Biochemist: The target is a DUF7660 domain-containing protein from Actinomycetes.

Target sequence: MAWETGRFADISVRTVEQVRSQGDLADVVRCMRADLQGSGQREWENATLDRFLDALAAVAEGRTEVGKPTWSTVAELLVAATGYE

Starting minibinder: SREARILKKLRKAIKKAYYIGGMHIESPGVKERLLEAVLKDLEEDEDLDEEDMKLIEELAEDEVEEQLAAA

Computed backbone of the complex, before any changes:
Amino acid sequence: MAWETGRFADISVRTVEQVRSQGDLADVVRCMRADLQGSGQREWENATLDRFLDALAAVAEGRTEVGKPTWSTVAELLVAATGYE
Amino acid sequence: SREARILKKLRKAIKKAYYIGGMHIESPGVKERLLEAVLKDLEEDEDLDEEDMKLIEELAEDEVEEQLAAA
Repeated sequence: MAWETGRFADISVRTVEQVRSQGDLADVVRCMRADLQGSGQREWENATLDRFLDALAAVAEGRTEVGKPTWSTVAELLVAATGYE
Repeated sequence: SREARILKKLRKAIKKAYYIGGMHIESPGVKERLLEAVLKDLEEDEDLDEEDMKLIEELAEDEVEEQLAAA
């Protein structure tokens, strides 16, 4: 309606930076799911599976990385895909 | 309200600049780089009038600090 721009998932940048393990990643994904089940369903830029996957591919392809991927960098891609347009 | 609308836009722009710019919370100068990127992005937003931009300039640094410090 009047909302032209969606938001990113409501996960703090500190939480994403602190992801160090598969378990931490799973916790972030559960928080993303909880946000989606709440207001995120209407507020995320990319709230459907199709849009999320398209954005995830775009973010993964478009970001320059010089180091080894970490669990935190994977979490970053996932959260970024919720709001990337 | 104007402030609420501006804070929403500011928060979106902060996360956009942070994640798309590949920034890291522990990098030296991340606050300054993030603030610069956010203001540059919002200066190009046609939905923001002169009063909006004035408020953004007043609120942006504190909001960036809050987003970087949030638990």

Structural biologist: Every structure and every effect on binding here is computed, judged from a predicted interface rather than measured.

Biochemist: The first candidate changes the binder's histidine 24 to glycine and leucine 59 to isoleucine. What happens?

Structural biologist: His24, in a loop, only grazes target Glu17, and Leu59, in helix 3, makes no lasting target contact. The result is a large predicted loss, so the starting design remains the parent. Neither new residue engages the target. Glycine may loosen the loop, or branched isoleucine may disturb the helix, but the effects cannot be separated.

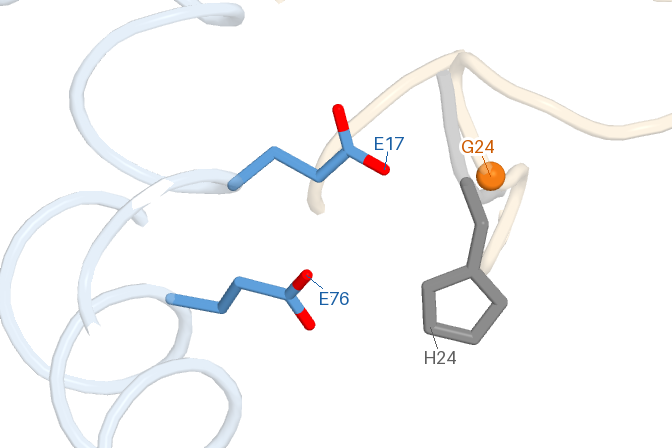
Histidine 24 to glycine beside target Glu17 and Glu76, with the old side chain gray, the new residue orange and target residues blue. In every panel, a dashed line is a polar contact in that particular model; some don't hold up in repeat predictions, and the text doesn't count them.

Biochemist: What about aspartate 47 to asparagine with glutamine 67 to valine?

Structural biologist: Loop residue Asp47 has no settled target partner, while Gln67 in helix 3 brushes target Val13. This candidate is a better predicted binder and becomes the parent. Val67 and binder Ile25 now rest against Val13, and Ile25's backbone hydrogen-bonds to target Glu17. Binder Lys15 loses its bond to target Ala9, and binder Tyr19 its contact with target Val16. More nonpolar cover for Val13 plausibly helps, though neither swap is tested alone.

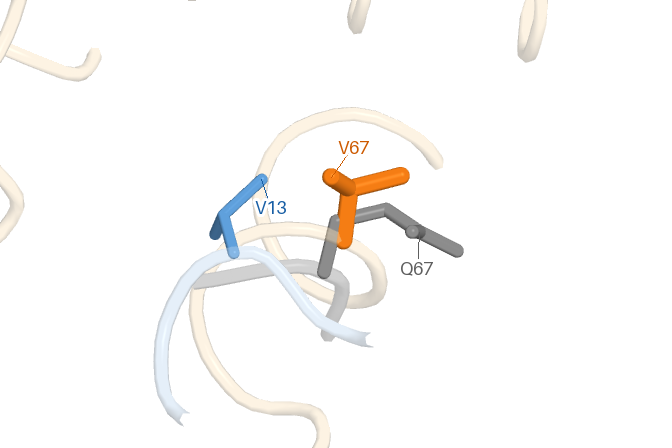
Glutamine 67 to valine, with target Val13.

Biochemist: And alanine 71 to serine?

Structural biologist: Ala71 ends the binder, its backbone hydrogen-bonded to target Ser12. The swap brings a predicted gain and is carried forward. Ser71 only skims target Ser12, Arg14 and Thr15, and binder Val67 slips off target Val13. A polar residue may suit an exposed chain end, but the contacts don't explain the gain.

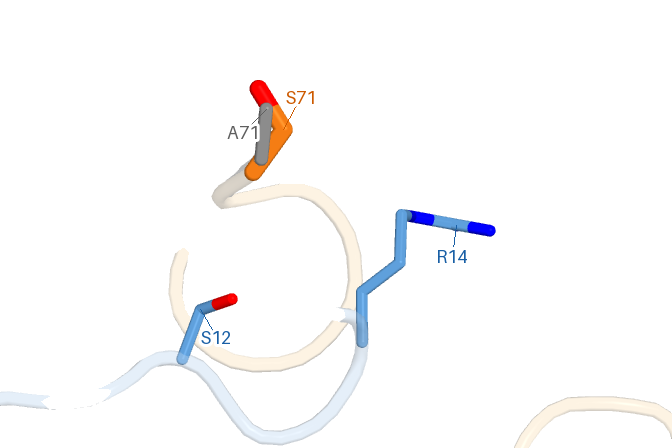
Alanine 71 to serine, with target Ser12 and Arg14.

Biochemist: In helix 1, how does lysine 16 to isoleucine fare?

Structural biologist: Lys16 lies against target Phe8. Isoleucine makes a poorer predicted binder, so lysine stays. Ile16 still meets Phe8, and the backbone of binder Tyr19 gains a hydrogen bond to target Arg63, leaving no obvious cause among the contacts. Perhaps a side chain branched close to the backbone suits this helix less well.

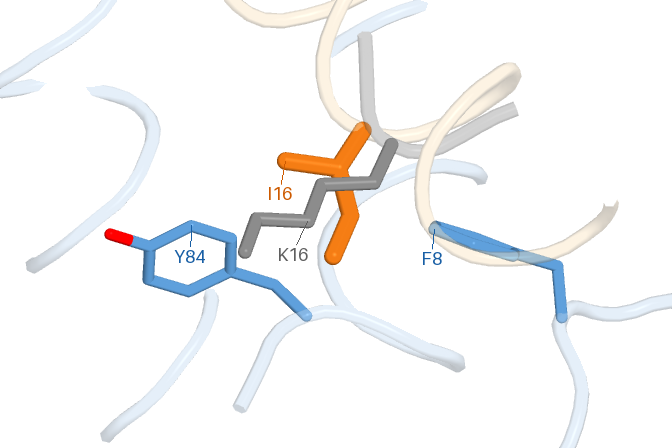
Lysine 16 to isoleucine, near target Phe8 and Tyr84.

Biochemist: One turn back, what does lysine 12 to asparagine do?

Structural biologist: Lys12 runs along target Thr5, Gly6, Phe8 and Gly83, hydrogen-bonds to Thr5 and those glycines' backbones, and forms salt bridges with target Glu45 and Glu85. It's a predicted loss, and the parent stands. Asn12 touches only target Arg7. Binder Val67 regains target Val13, but binder Ile20 loses a backbone bond to target Thr64. Asparagine probably lacks the reach and charge for lysine's network.

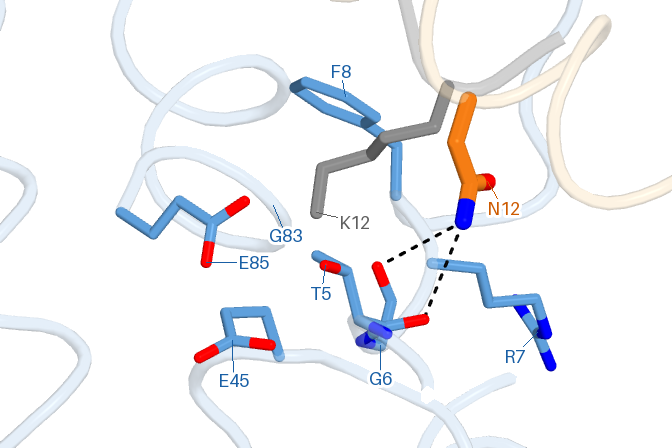
Lysine 12 to asparagine, among target Thr5, Gly6, Arg7, Phe8, Glu45, Gly83 and Glu85.

Biochemist: What about isoleucine 25 to histidine?

Structural biologist: From the loop after helix 1, Ile25 leans on target Val13, Arg14 and Glu17, with a backbone hydrogen bond to Glu17. The candidate is a far poorer predicted binder and is dropped. His25 holds on to Glu17 alone. Binder Asn47 picks up target Trp3, while binder Lys12 stops packing against target Gly83 and binder Ile20 loses its bond to target Thr64. A polar ring is likely a poor substitute for isoleucine's hydrocarbon against Val13 and the stem of Arg14.

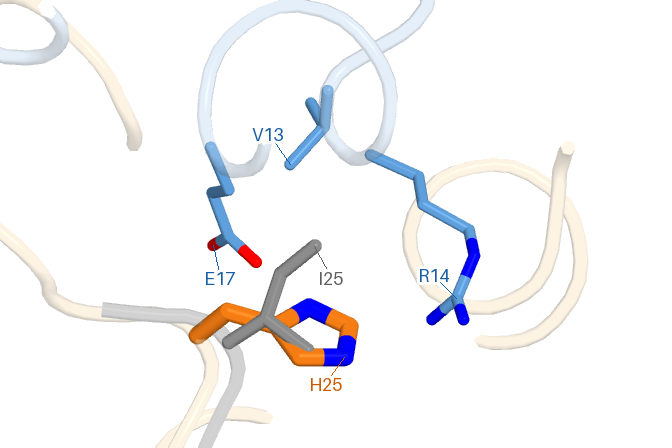
Isoleucine 25 to histidine, with target Val13, Arg14 and Glu17.

Biochemist: And isoleucine 20 to proline?

Structural biologist: Ile20, late in helix 1, contacts target Val59 and Tyr84 and bonds backbone to backbone with target Thr64. A large predicted loss follows, leaving the parent unchanged. Pro20 still hydrogen-bonds to Thr64 but gives up Val59 and Tyr84, and binder Tyr19 leaves target Val13. Proline probably fills too little of this hydrophobic site and may distort the helix.

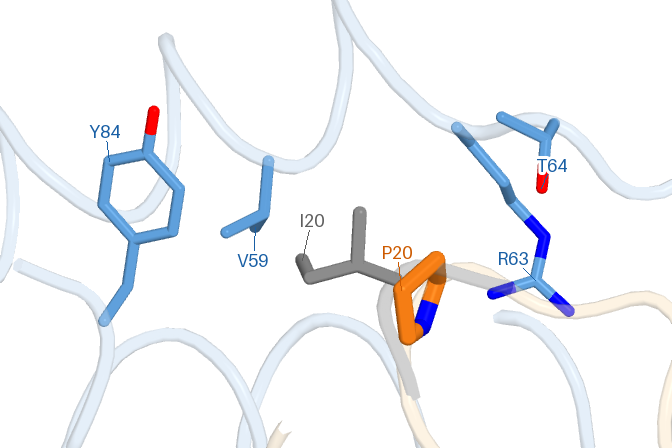
Isoleucine 20 to proline, with target Val59, Arg63, Thr64 and Tyr84.

Biochemist: Next door, how does tyrosine 19 to phenylalanine do?

Structural biologist: Tyr19 nestles among target Phe8, Val13, Glu76, Val79 and Ala80. On this parent, phenylalanine gives a poorer predicted binder and isn't kept. The ring trades Ala80 for target Val16. Binder Lys12 and Ile25 lose their packing against target Gly83 and Val13 respectively, and binder Ile20 its bond to target Thor64. The cost may come from a shift in how the binder sits, more than from any need for the hydroxyl.

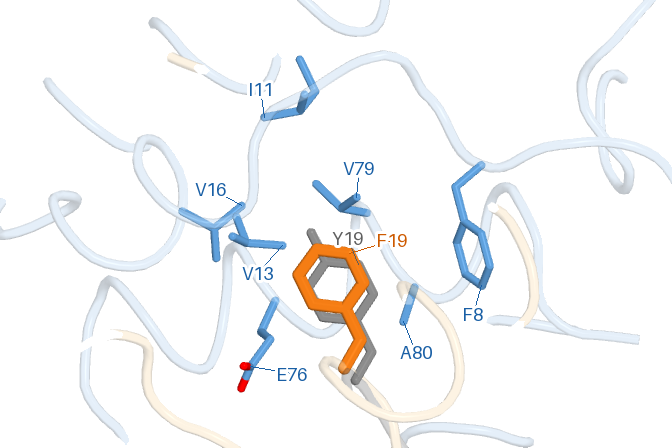
Tyrosine 19 to phenylalanine, among target Phe8, Val13, Val16, Glu76, Val79 and Ala80.

Biochemist: What comes of lysine 8 to glutamate?

Structural biologist: Lys8, in helix 1, has just a glancing contact with target Thr5. The predicted loss is large, so lysine is retained. Glu8 finds no steady partner. Binder Lys12 stops packing against target Gly83 and binder Ile25 loses its bond to target Glu17, although binder Val67 recovers target Val13. With target Glu4 nearby, charge repulsion is a reasonable explanation.

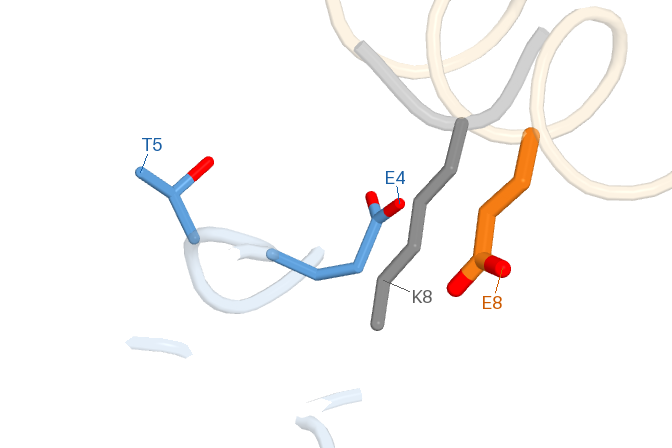
Lysine 8 to glutamate, near target Glu4 and Thr5.

Biochemist: How about isoleucine 20 to phenylalanine?

Structural biologist: Ile20 again starts against target Val59 and Tyr84, with its backbone bonded to target Thr64. This is a better predicted binder, and the new parent. Phe20 gives up the Thr64 bond, keeps Val59 and Tyr84, and adds target Phe8, Arg63 and Ala80. Binder Val67 replaces binder Ile25 against target Val13, and binder Lys12 no longer packs against target Gly6. The larger ring seems to fill a mostly nonpolar site that isoleucine only partly occupies.

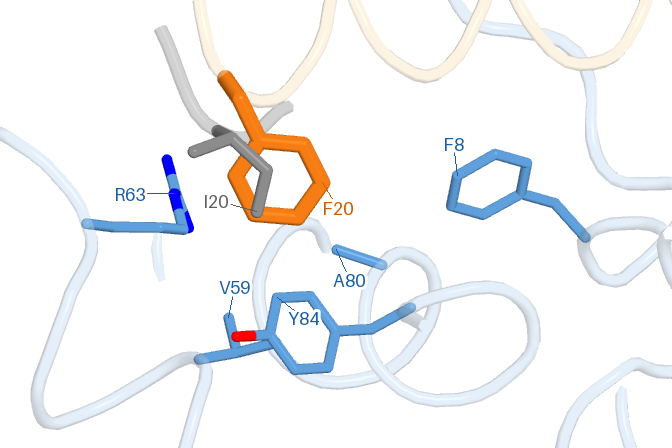
Isoleucine 20 to phenylalanine, among target Phe8, Val59, Arg63, Ala80 and Tyr84.

Biochemist: What happens with lysine 15 to tyrosine plus tyrosine 19 to asparagine?

Structural biologist: In helix 1, Lys15 lies on target Phe8 and hydrogen-bonds to the backbone of target Ile11, while Tyr19 covers target Phe8, Val13, Glu76, Val79 and Ala80. Together the swaps produce a large predicted loss and are discarded. Neither new residue can be placed reliably. Small, polar asparagine may leave the hydrophobic patch uncovered, and tyrosine may not reproduce lysine's hydrogen bond, but either could be responsible.

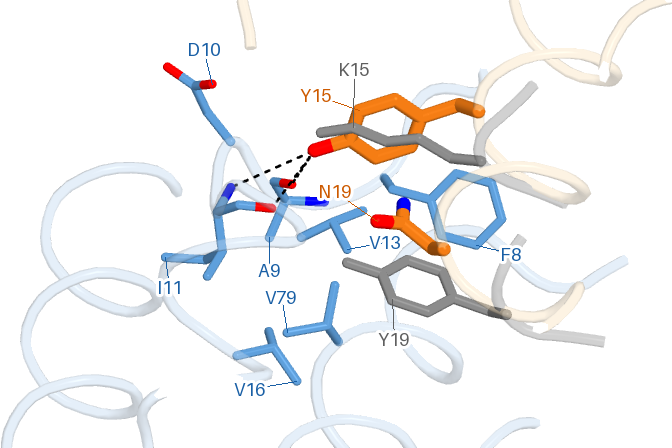
Tyrosine 19 to asparagine and lysine 15 to tyrosine, with target Phe8, Ile11, Val13 and Val79.

Biochemist: And lysine 16 to glutamine with tyrosine 19 to arginine?

Structural biologist: Both original residues touch target Phe8, with Tyr19 extending across that same patch. The candidate is a much poorer predicted binder, so the parent holds. Its position on the target is too uncertain to read contacts from. Burying arginine's charge among nonpolar groups could be costly, though the glutamine may contribute.

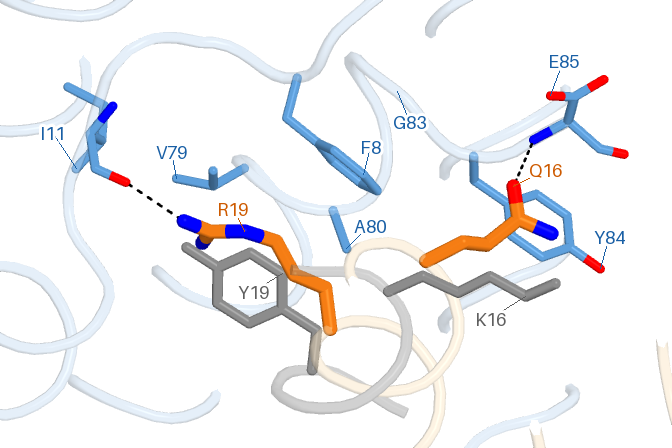
Tyrosine 19 to arginine and lysine 16 to glutamine, with target Phe8, Val79, Ala80 and Tyr84.

Biochemist: What about tyrosine 19 to methionine with isoleucine 25 to asparagine?

Structural biologist: Tyr19 occupies its patch, and Ile25 in this parent rests on target Arg14 and Glu17. The pair causes a large predicted loss, and neither is kept. No dependable bound arrangement emerges. Exchanging a flat ring for a flexible chain while making the loop more polar may remove too much packing, with each swap's share unknown.

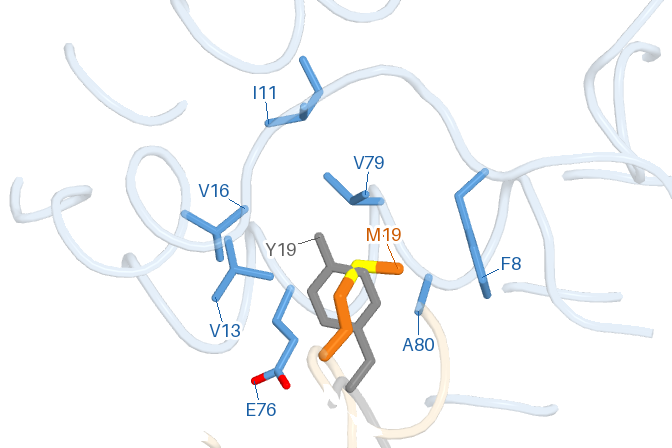
Tyrosine 19 to methionine, among target Phe8, Val13, Glu76, Val79 and Ala80.

Biochemist: How does lysine 12 to glycine fare?

Structural biologist: Here Lys12 contacts target Thr5, Phe8 and Gly83, hydrogen-bonds to Thr5 and the backbones of target Gly6 and Gly83, and pairs with the charge of target Glu85. Glycine yields a far poorer predicted binder and is set aside. Gly12 scarcely reaches Phe8, although binder Ile25 regains target Val13. As with asparagine, losing the long, charged side chain is the likely cause, and glycine may also weaken the helix.

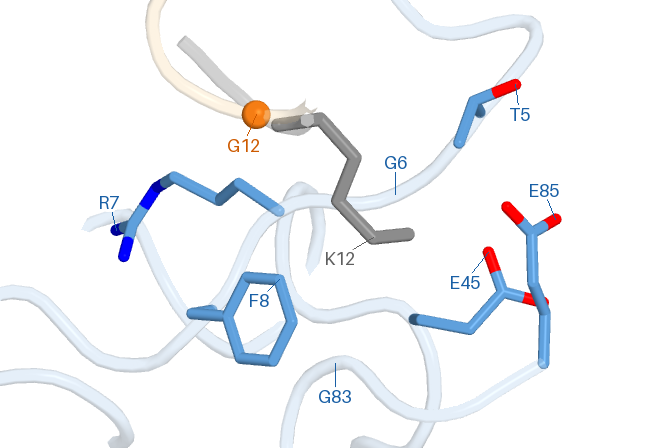
Lysine 12 to glycine, with target Thr5, Gly6, Phe8, Gly83 and Glu85.

Biochemist: What does tyrosine 19 to phenylalanine do now that the parent carries Phe20?

Structural biologist: Tyr19 still touches target Phe8, Val13, Glu76, Val79 and Ala80. Predicted binding is essentially unchanged, and the parent keeps tyrosine. Phe19 preserves all those contacts. Binder Lys12 gains packing against target Gly6, while binder Phe20 loses target Arg63. The hydroxyl looks dispensable here, perhaps because the neighboring ring steadies the helix on the target. The same swap can fare differently on different parents.

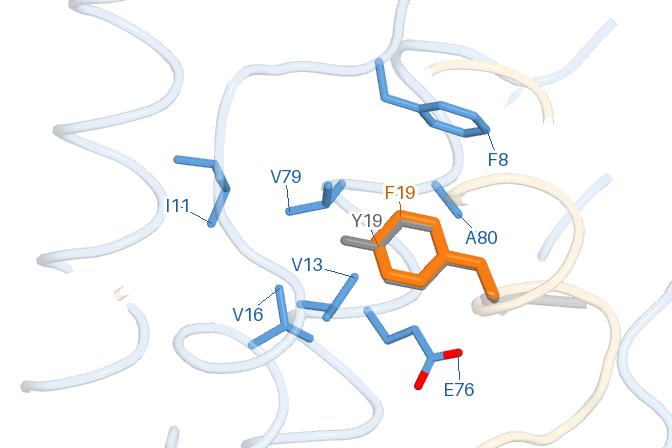
Tyrosine 19 to phenylalanine, with target Phe8, Val13, Glu76, Val79 and Ala80.

Biochemist: And lysine 12 to glycine combined with lysine 16 to phenylalanine?

Structural biologist: Lys12 holds its polar network around target Thr5, Gly83 and Glu85, and both lysines flank target Phe8. This is a large predicted loss, so the parent continues. The prediction settles on no trustworthy placement. Glycine alone is already very costly, and a ring at position 16 evidently fails to compensate.

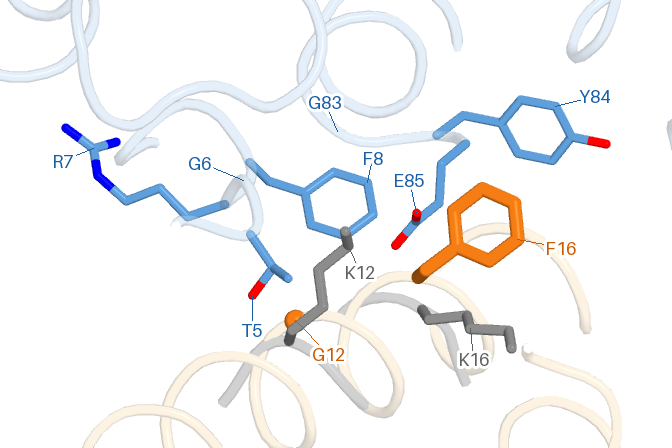
Lysine 12 to glycine and lysine 16 to phenylalanine, with target Thr5, Phe8, Gly83, Tyr84 and Glu85.

Biochemist: What about valine 30 to alanine?

Structural biologist: Val30, in helix 2, has no persistent contact with the target. The candidate is a much poorer predicted binder, and valine stays. Ala30 doesn't engage the target either. Binder Lys12 and Tyr19 lose packing against target Thr5 and Val13 respectively, while binder Tyr18 gains it against target Glu17. Valine may support the fold that positions helix 1, though the evidence is indirect.

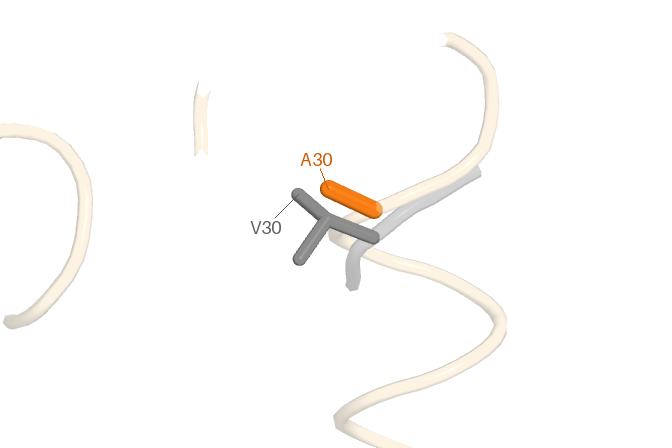
Valine 30 to alanine, with no target residue close enough to draw.

Biochemist: Which design comes out best overall?

Structural biologist: The one combining isoleucine 20 to phenylalanine, aspartate 47 to asparagine, glutamine 67 to valine and alanine 71 to serine. It is a far better predicted binder than the start, with a confidently modelled interface.

Final sequence: SREARILKKLRKAIKKAYYFGGMHIESPGVKERLLEAVLKDLEEDENLDEEDMKLIEELAEDEVEEVLAAS

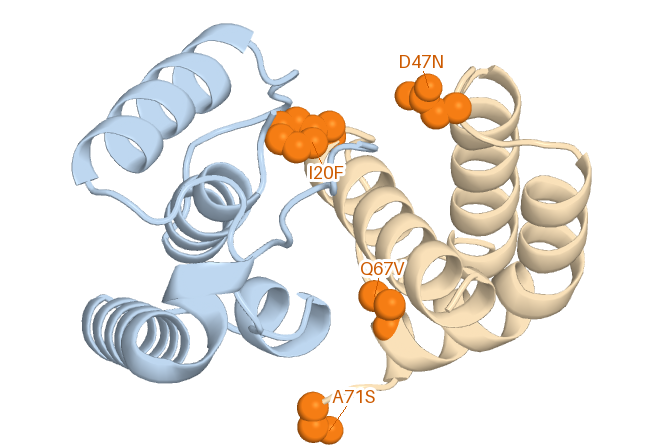
The whole final complex, with the target pale blue, the binder pale orange and side chains that differ from the start as orange spheres.

Biochemist: So what does this target want from a binder?

Structural biologist: The predictions favor a helix presenting aromatic rings beside lysines. Binder position 19 suits tyrosine, or phenylalanine when Phe20 is present, against target Phe8, Val13, Val79 and Ala80. Position 20 prefers phenylalanine, reaching target Val59 and Tyr84. Position 12 needs lysine's length and charge for the target's backbone and Glu85. Binder Lys8 forms a salt bridge with target Glu4 in the final model, while Lys15 and Lys16 lie against target Phe8.

Around that core, they favor nonpolar contact from binder Ile25 on target Arg14 and Glu17, and from binder Tyr18 and Val67 on target Val13, with binder Glu26 pairing with Arg14. They disfavor shortening Lys12, an acid at 8, isoleucine at 16, proline at 20 and histidine at 25. Nonaromatic residues at 19 and glycine at 24 also look risky, though they appear only in paired swaps. They also favor keeping Val30, which seems to matter without touching the target.